The target is 2'-5' RNA ligase from Micrococcales.

Target sequence: MRSYAVVALFDPLEINATISRSEWPAHVTLASNFTAASTLDRLLDLVTQAAAAAEPLNVRFGEQALFGPNHDVRVRLVDSEQAVGVHIRLADLLESLPGFAAEEPAYWREVYRPHLTLGPSVTAAEGDRETANSVAVVEILGSDAKVLALLRLRGAR

Starting binder: LIEFKNPEEFRRWAEREFREIAERAAAAASEEEARRLKKEFIRKGAKQLKAFREQLKAQGASKEERKKIKDFFSKLIDYYGLQNDAQ

A model of the two together, with the target as the first chain:
Amino acid sequence: MRSYAVVALFDPLEINATISRSEWPAHVTLASNFTAASTLDRLLDLVTQAAAAAEPLNVRFGEQALFGPNHDVRVRLVDSEQAVGVHIRLADLLESLPGFAAEEPAYWREVYRPHLTLGPSVTAAEGDRETANSVAVVEILGSDAKVLALLRLRGAR
Amino acid sequence: LIEFKNPEEFRRWAEREFREIAERAAAAASEEEARRLKKEFIRKGAKQLKAFREQLKAQGASKEERKKIKDFFSKLIDYYGLQNDAQ
């Protein structure tokens, strides 16, 4: 069964690009790793529905936090009602898919915390504001992720 | 699900529950068991958080008031080291 994620991007990627997950550009995960028995076309239709009413995702970067099972992944928390809204719509739609399973379901919906993972090439200061203009559907391939589709948000410039 | 009279009762309950799960996780026989305990706790706590936030909405609480409760819960997650990543 294939594993997927849905992410908001600040800069576009190429469809079919396969990139190490540790080398991914700045992004905010909207739906964390999940599996489903659905066709890609059905999945893309649902993601499009969740994002179609969304304007470009305005985000404000907030406090740093430590994520990960060893509390060693530096993140910048993200303040965005739009990102939370898209996440909830994704959850509503994706949970209807045959064989849907989130890898970490406890952290979906009510405890979803949009964030930016920091790294050598990915930085943001507290208080910075950015706009995410596209949403990617990616396939999780072990330590790599492959871009399956890109959806441009309405009103993006 | 527990019914809470007001936000203060919810906060006291959450503070107690997080402290207790942190103690149980620290006493776990393995790191794997500690992670399992934490995830199950978060799953159960998220249901309580949702139920209470829905109660507040039905009582006319503003979006800001309901967000404060979620933010409080998130701060407890951070304080007790119960964060997860999206792996």

All structures and changes in binding described here are computed, and none has been checked by experiment.

## Round 1: Lys75

What does Lys75→His do in the binder's third helix?

Prediction: Binding is expected to stay about the same, so the starting design remains the current lead. Histidine gives up lysine's salt bridge to target Glu63, while binder Gln87 gains a hydrogen bond to target Arg21. The bridge may be worth little, or the new bond may offset it.

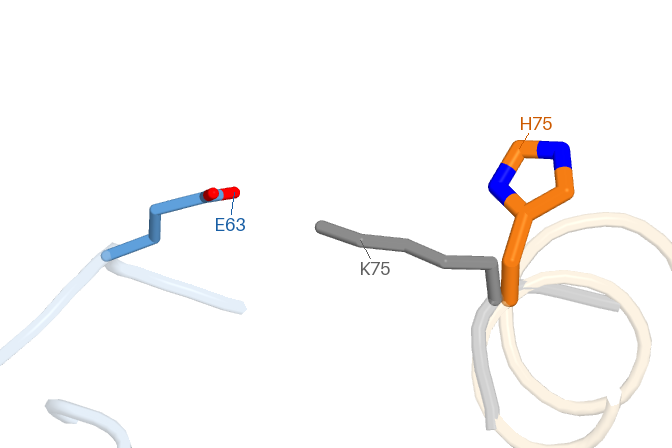
Lys75→His beside target Glu63, with the old side chain gray, the new one orange and target residues blue. Only one of the repeated predictions is pictured each time, with dashes for its possible hydrogen bonds; the text goes by what most predictions agree on, which may be fewer bonds.

## Round 2: Ile77

How does Ile77→Ser fare on the same helix?

Prediction: It is predicted to impair binding greatly and is dropped. Isoleucine only grazes target Val111 and Arg113, yet with small, polar serine no reliable complex emerges. Its hydrophobic bulk may support the binder's own shape.

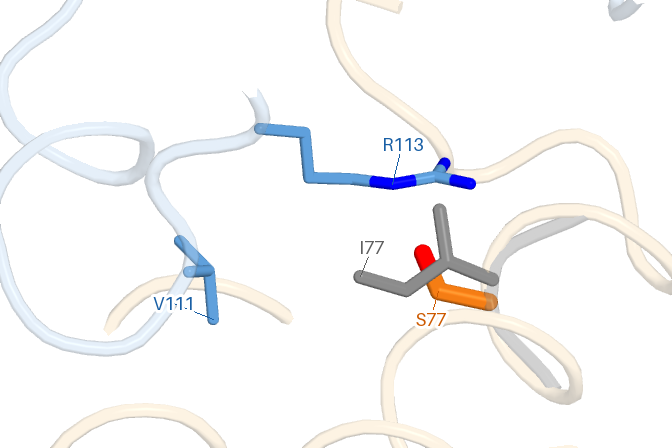
Ile77→Ser, overlaid on the earlier design's pose, with target Val111 and Arg113.

## Round 3: Lys38

What follows from Lys38→Tyr in the binder's second helix?

Prediction: Computed binding hardly moves, and lysine stays. Neither side chain makes lasting contact with the target. Contacts shift in the binder's tail loop, where Gln83 trades a hydrogen bond to target Leu66 for one to Gly68.

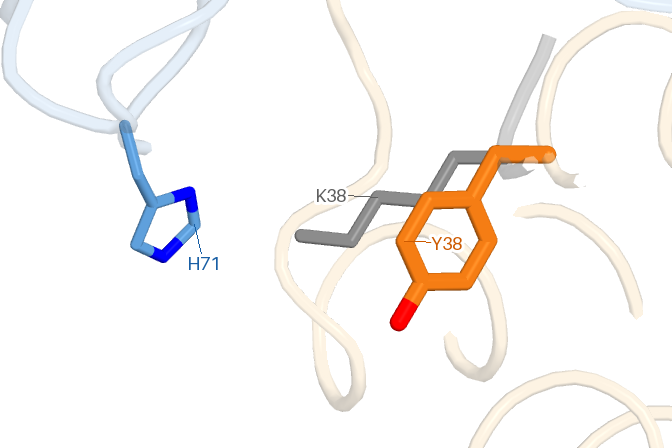
Lys38→Tyr, shown with target His71.

## Round 4: Ile42

And Ile42→Met, one turn further along?

Prediction: This edit is predicted to improve binding greatly, giving a new current lead. Isoleucine rests against target Ala106 and Tyr107, methionine against Tyr107 alone. Binder Ala46 now meets Ala106, and hydrogen bonds form to target Asn70 and Gly68, although salt bridges to target Glu104 and Glu63 disappear. The flexible, unbranched side chain may let the helix settle more comfortably.

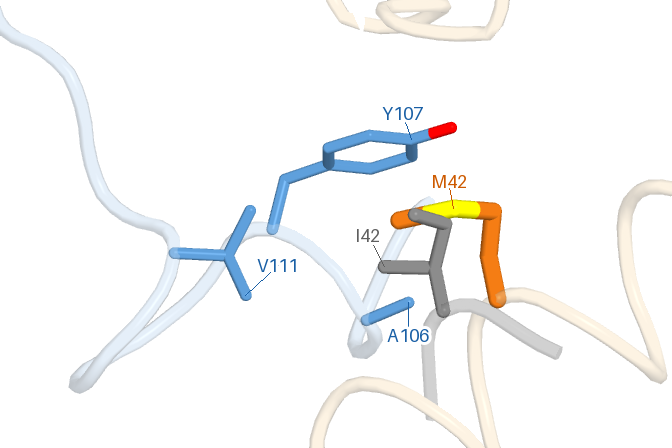
Ile42→Met with target Ala106, Tyr107 and Val111.

## Round 5: Asp78

What happens when Asp78→Ile removes a charge from the binder's third helix?

Prediction: The swap is predicted to improve binding and is carried forward. Aspartate's salt bridge to target Arg113 gives way to packing against target Phe67 and Leu77, while binder Ser74 now hydrogen-bonds to Arg113. Covering this hydrophobic patch probably repays the lost charge pair.

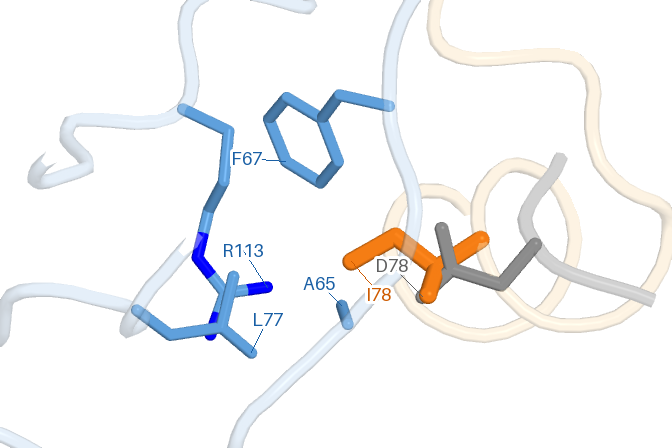
Asp78→Ile among target Ala65, Phe67, Leu77 and Arg113.

## Round 6: Ile21

Does Ile21→Ala, in the binder's first helix, make a difference?

Prediction: Modelled binding is essentially unchanged, and the current lead stands. Neither residue engages the target steadily. Elsewhere, binder Asp85 gains contacts with target Ser32 and Glu104, while binder Ile77 stops packing against target Val111.

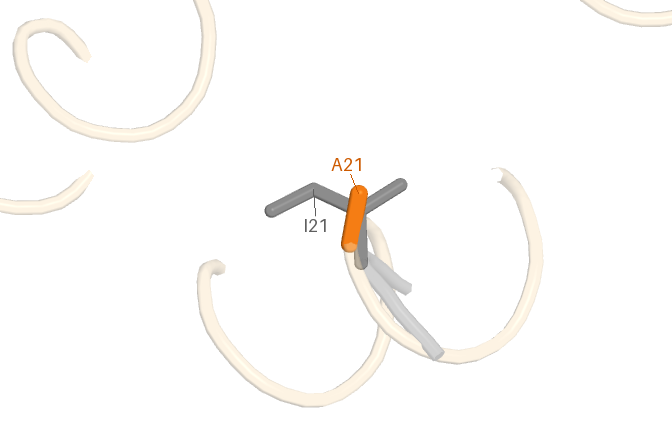
Ile21→Ala, with no target residue near enough to draw.

## Round 7: Lys75

Back on the binder's third helix, what about Lys75→Ser?

Prediction: Serine is predicted to impair binding, so lysine is retained. Neither holds a target contact in this design. Binder Ile77 loses its packing against target Val111, but that also happens harmlessly in round 6, so the contacts leave the result unexplained.

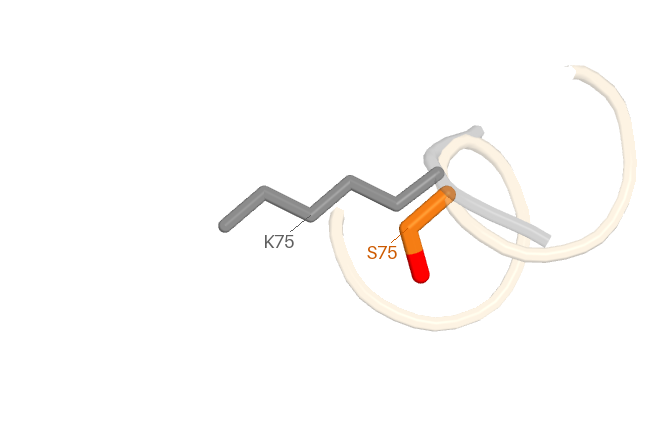
Lys75→Ser, with no target residue within drawing range.

## Round 8: Ile77

How does the third helix respond to an aromatic ring, with Ile77→Phe?

Prediction: The ring is predicted to impair binding severely and is discarded. Isoleucine lies against target Val111 in the current lead, whereas the variant cannot be placed with confidence. Since serine also fares badly, this site seems to depend on size and shape as well as hydrophobicity.

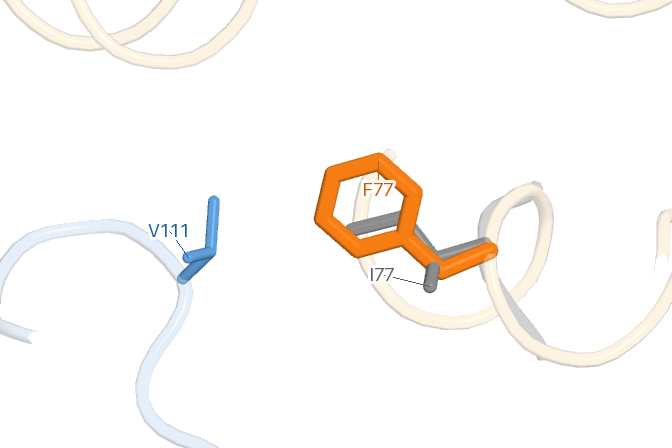
Ile77→Phe beside target Val111.

## Round 9: Asp85 and Gln87

What comes of pairing Asp85→Glu with Gln87→Asn in the binder's tail?

Prediction: Together they leave expected binding about level, and neither is kept. Glutamate preserves aspartate's contact with target Tyr107 and adds a hydrogen bond to Ser32. Asparagine loses glutamine's bond to target Asn33, but touches Thr29 and adds backbone bonds to His115 and Thr117. Extra contacts need not mean stronger predicted binding.

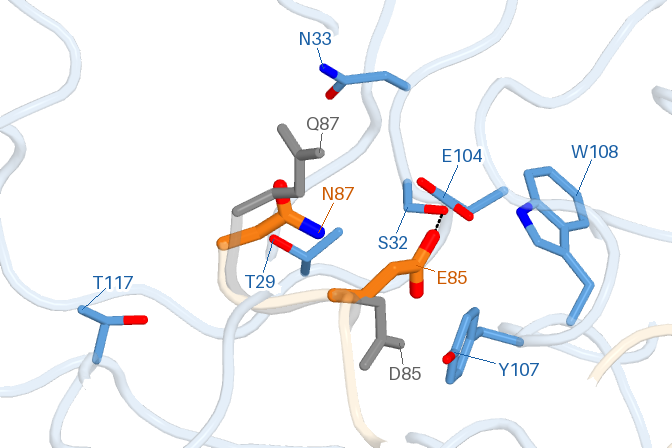
Asp85→Glu and Gln87→Asn with target residues including Thr29, Ser32, Asn33, Tyr107 and Thr117.

## Round 10: Leu49

What if Leu49→Arg adds a positive charge to the binder's second helix?

Prediction: It is predicted to impair binding sharply, and leucine stays. Leucine sits against target Glu110, so arginine might look like a natural partner, yet the variant finds no dependable binding position. The site may need compact, nonpolar packing more than an opposite charge.

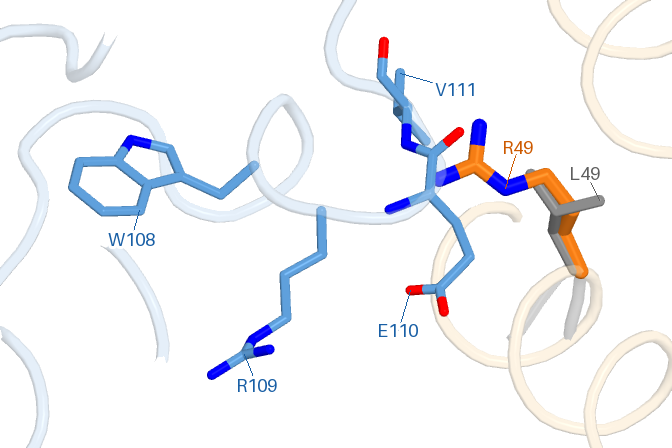
Leu49→Arg, overlaid on the earlier design's pose, with target Trp108, Arg109, Glu110 and Val111.

## Round 11: Gln83

How does Gln83→Leu play out in the binder's tail?

Prediction: Leucine is predicted to impair binding greatly and is set aside. Glutamine lies against target Phe67 and Tyr107, its backbone hydrogen-bonded to that of Gly68. With leucine the complex is too uncertain to read. Those rings might seem to invite a hydrophobic residue, but glutamine's slender shape or polar tip may matter more.

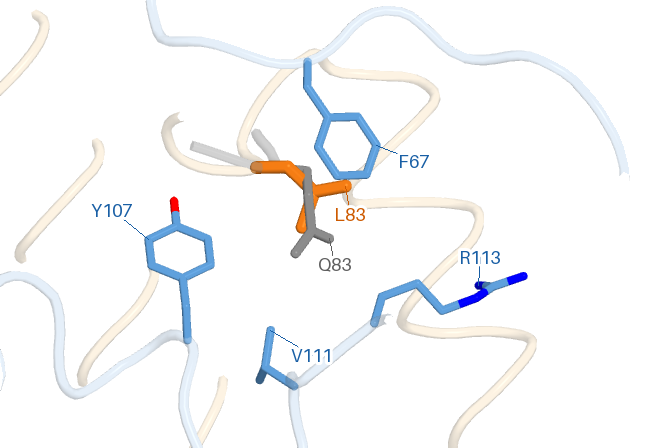
Gln83→Leu with target Phe67, Tyr107, Val111 and Arg113.

## Round 12: Ala86

Further down the tail, what does Ala86→Thr bring?

Prediction: There is little change in computed binding, so alanine remains. Both residues nestle against target Phe67 and Val73, and threonine adds backbone hydrogen bonds to target His115 and Thr117. There appears to be room for a slightly larger side chain, but no clear reward.

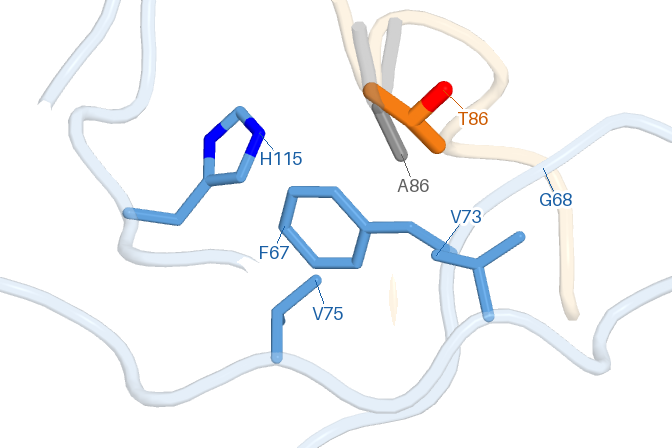
Ala86→Thr with target Phe67, Gly68, Val73, Val75 and His115.

## Round 13: Arg43 and Lys70

What results from Arg43→Ala in the binder's second helix together with Lys70→Arg in its third?

Prediction: The pair is predicted to improve binding, and both edits join the current lead. Position 43 only brushes target Ala106, before and after. At position 70, lysine's glancing contacts give way to a salt bridge between arginine and target Glu81. That bridge is a plausible contributor, but neither edit is tested alone.

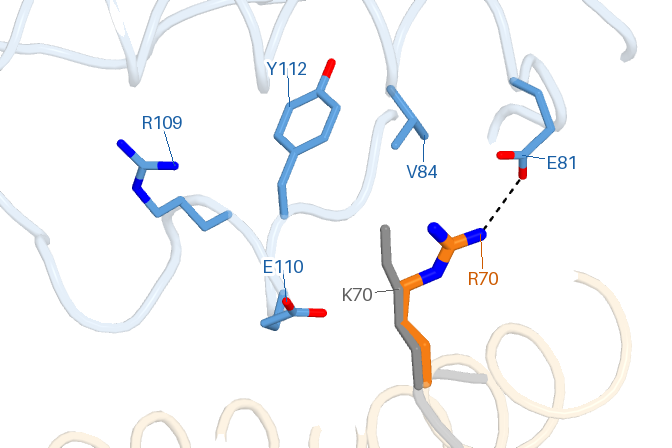
Lys70→Arg with target Glu81, Val84, Arg109, Glu110 and Tyr112.

## Round 14: Arg70 and Gln83

How do Arg70→Val in the binder's third helix and Gln83→Trp in its tail act together?

Prediction: This combination is predicted to impair binding heavily and is not adopted. Valine forfeits the salt bridge to target Glu81. Tryptophan keeps glutamine's contacts and also reaches target Val111 and Arg113, but binder Arg53 and Lys67 lose their packing against target Glu110 and Glu81, respectively. The lost charge, the added bulk or both could be responsible.

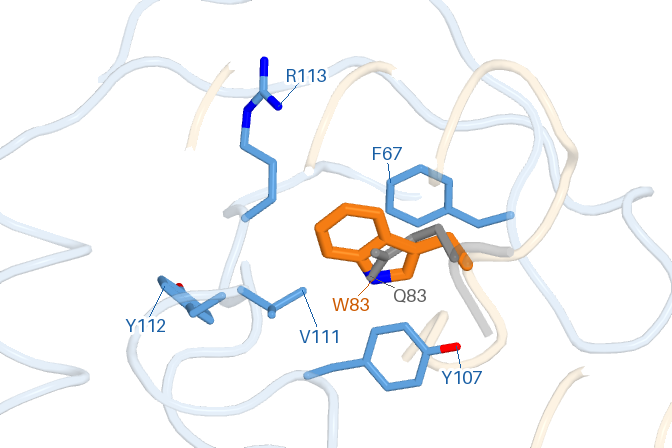
Gln83→Trp with target Phe67, Tyr107, Val111, Tyr112 and Arg113.

## Round 15: Lys50

What is the effect of Lys50→Arg in the binder's second helix?

Prediction: Binding is expected to hold roughly steady, and the current lead is unchanged. Both side chains lean on target Glu110. Arginine also comes near the like-charged target Arg109, with no evident net cost.

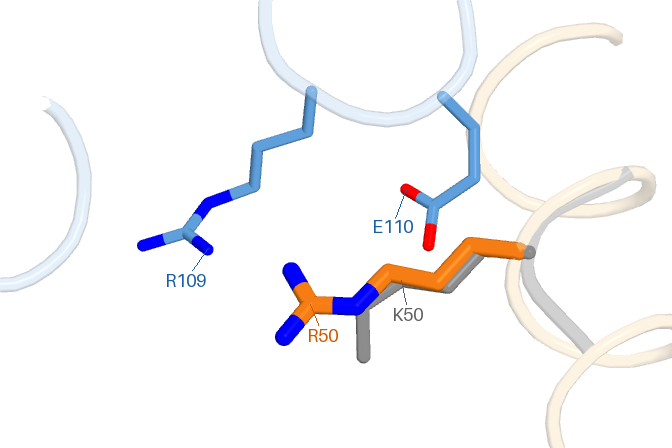
Lys50→Arg beside target Arg109 and Glu110.

## What this target wants

The best design overall carries Ile42→Met, Arg43→Ala, Lys70→Arg and Asp78→Ile. Together these are predicted to improve binding greatly over the start, with a confidently modelled interface.

Its sequence: LIEFKNPEEFRRWAEREFREIAERAAAAASEEEARRLKKEFMAKGAKQLKAFREQLKAQGASKEERKKIRDFFSKLIIYYGLQNDAQ

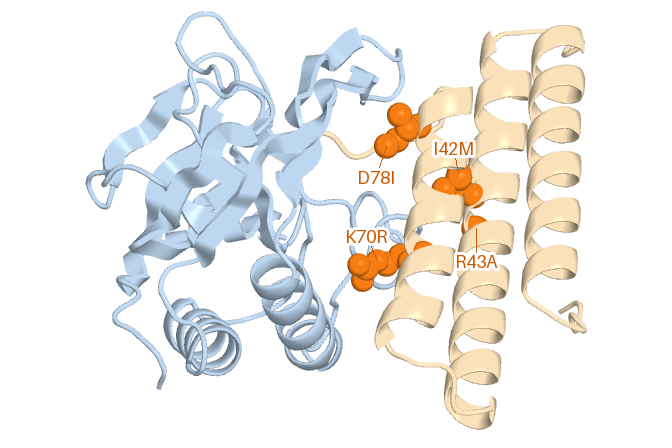
The whole complex, with the target pale blue, the binder pale orange and side chains that differ from the start as orange spheres.

On the binder's helices, the predictions favor flexible methionine at 42 against target Tyr107, and hydrophobic isoleucine at 78 against target Phe67 and Leu77. Binder Leu49, Lys50 and Arg53 gather around target Glu110, with Arg53 supplying a salt bridge. Arginine at 70 pairs with target Glu81, though its benefit is seen only alongside alanine at 43.

The binder's tail forms much of the remaining interface. Glutamine is favored at 83, against target Phe67 and Tyr107, and a small residue suffices at 86. Backbone hydrogen bonds tie the tail to target Gly68, Tyr107, His27, His115 and Thr117, and conservative edits at binder positions 85 to 87 make little difference.

The predictions argue against serine or phenylalanine at binder position 77, arginine at 49, leucine at 83, serine at 75, and valine at 70 combined with tryptophan at 83. Even a residue with little target contact, such as binder Ile77, can be worth preserving.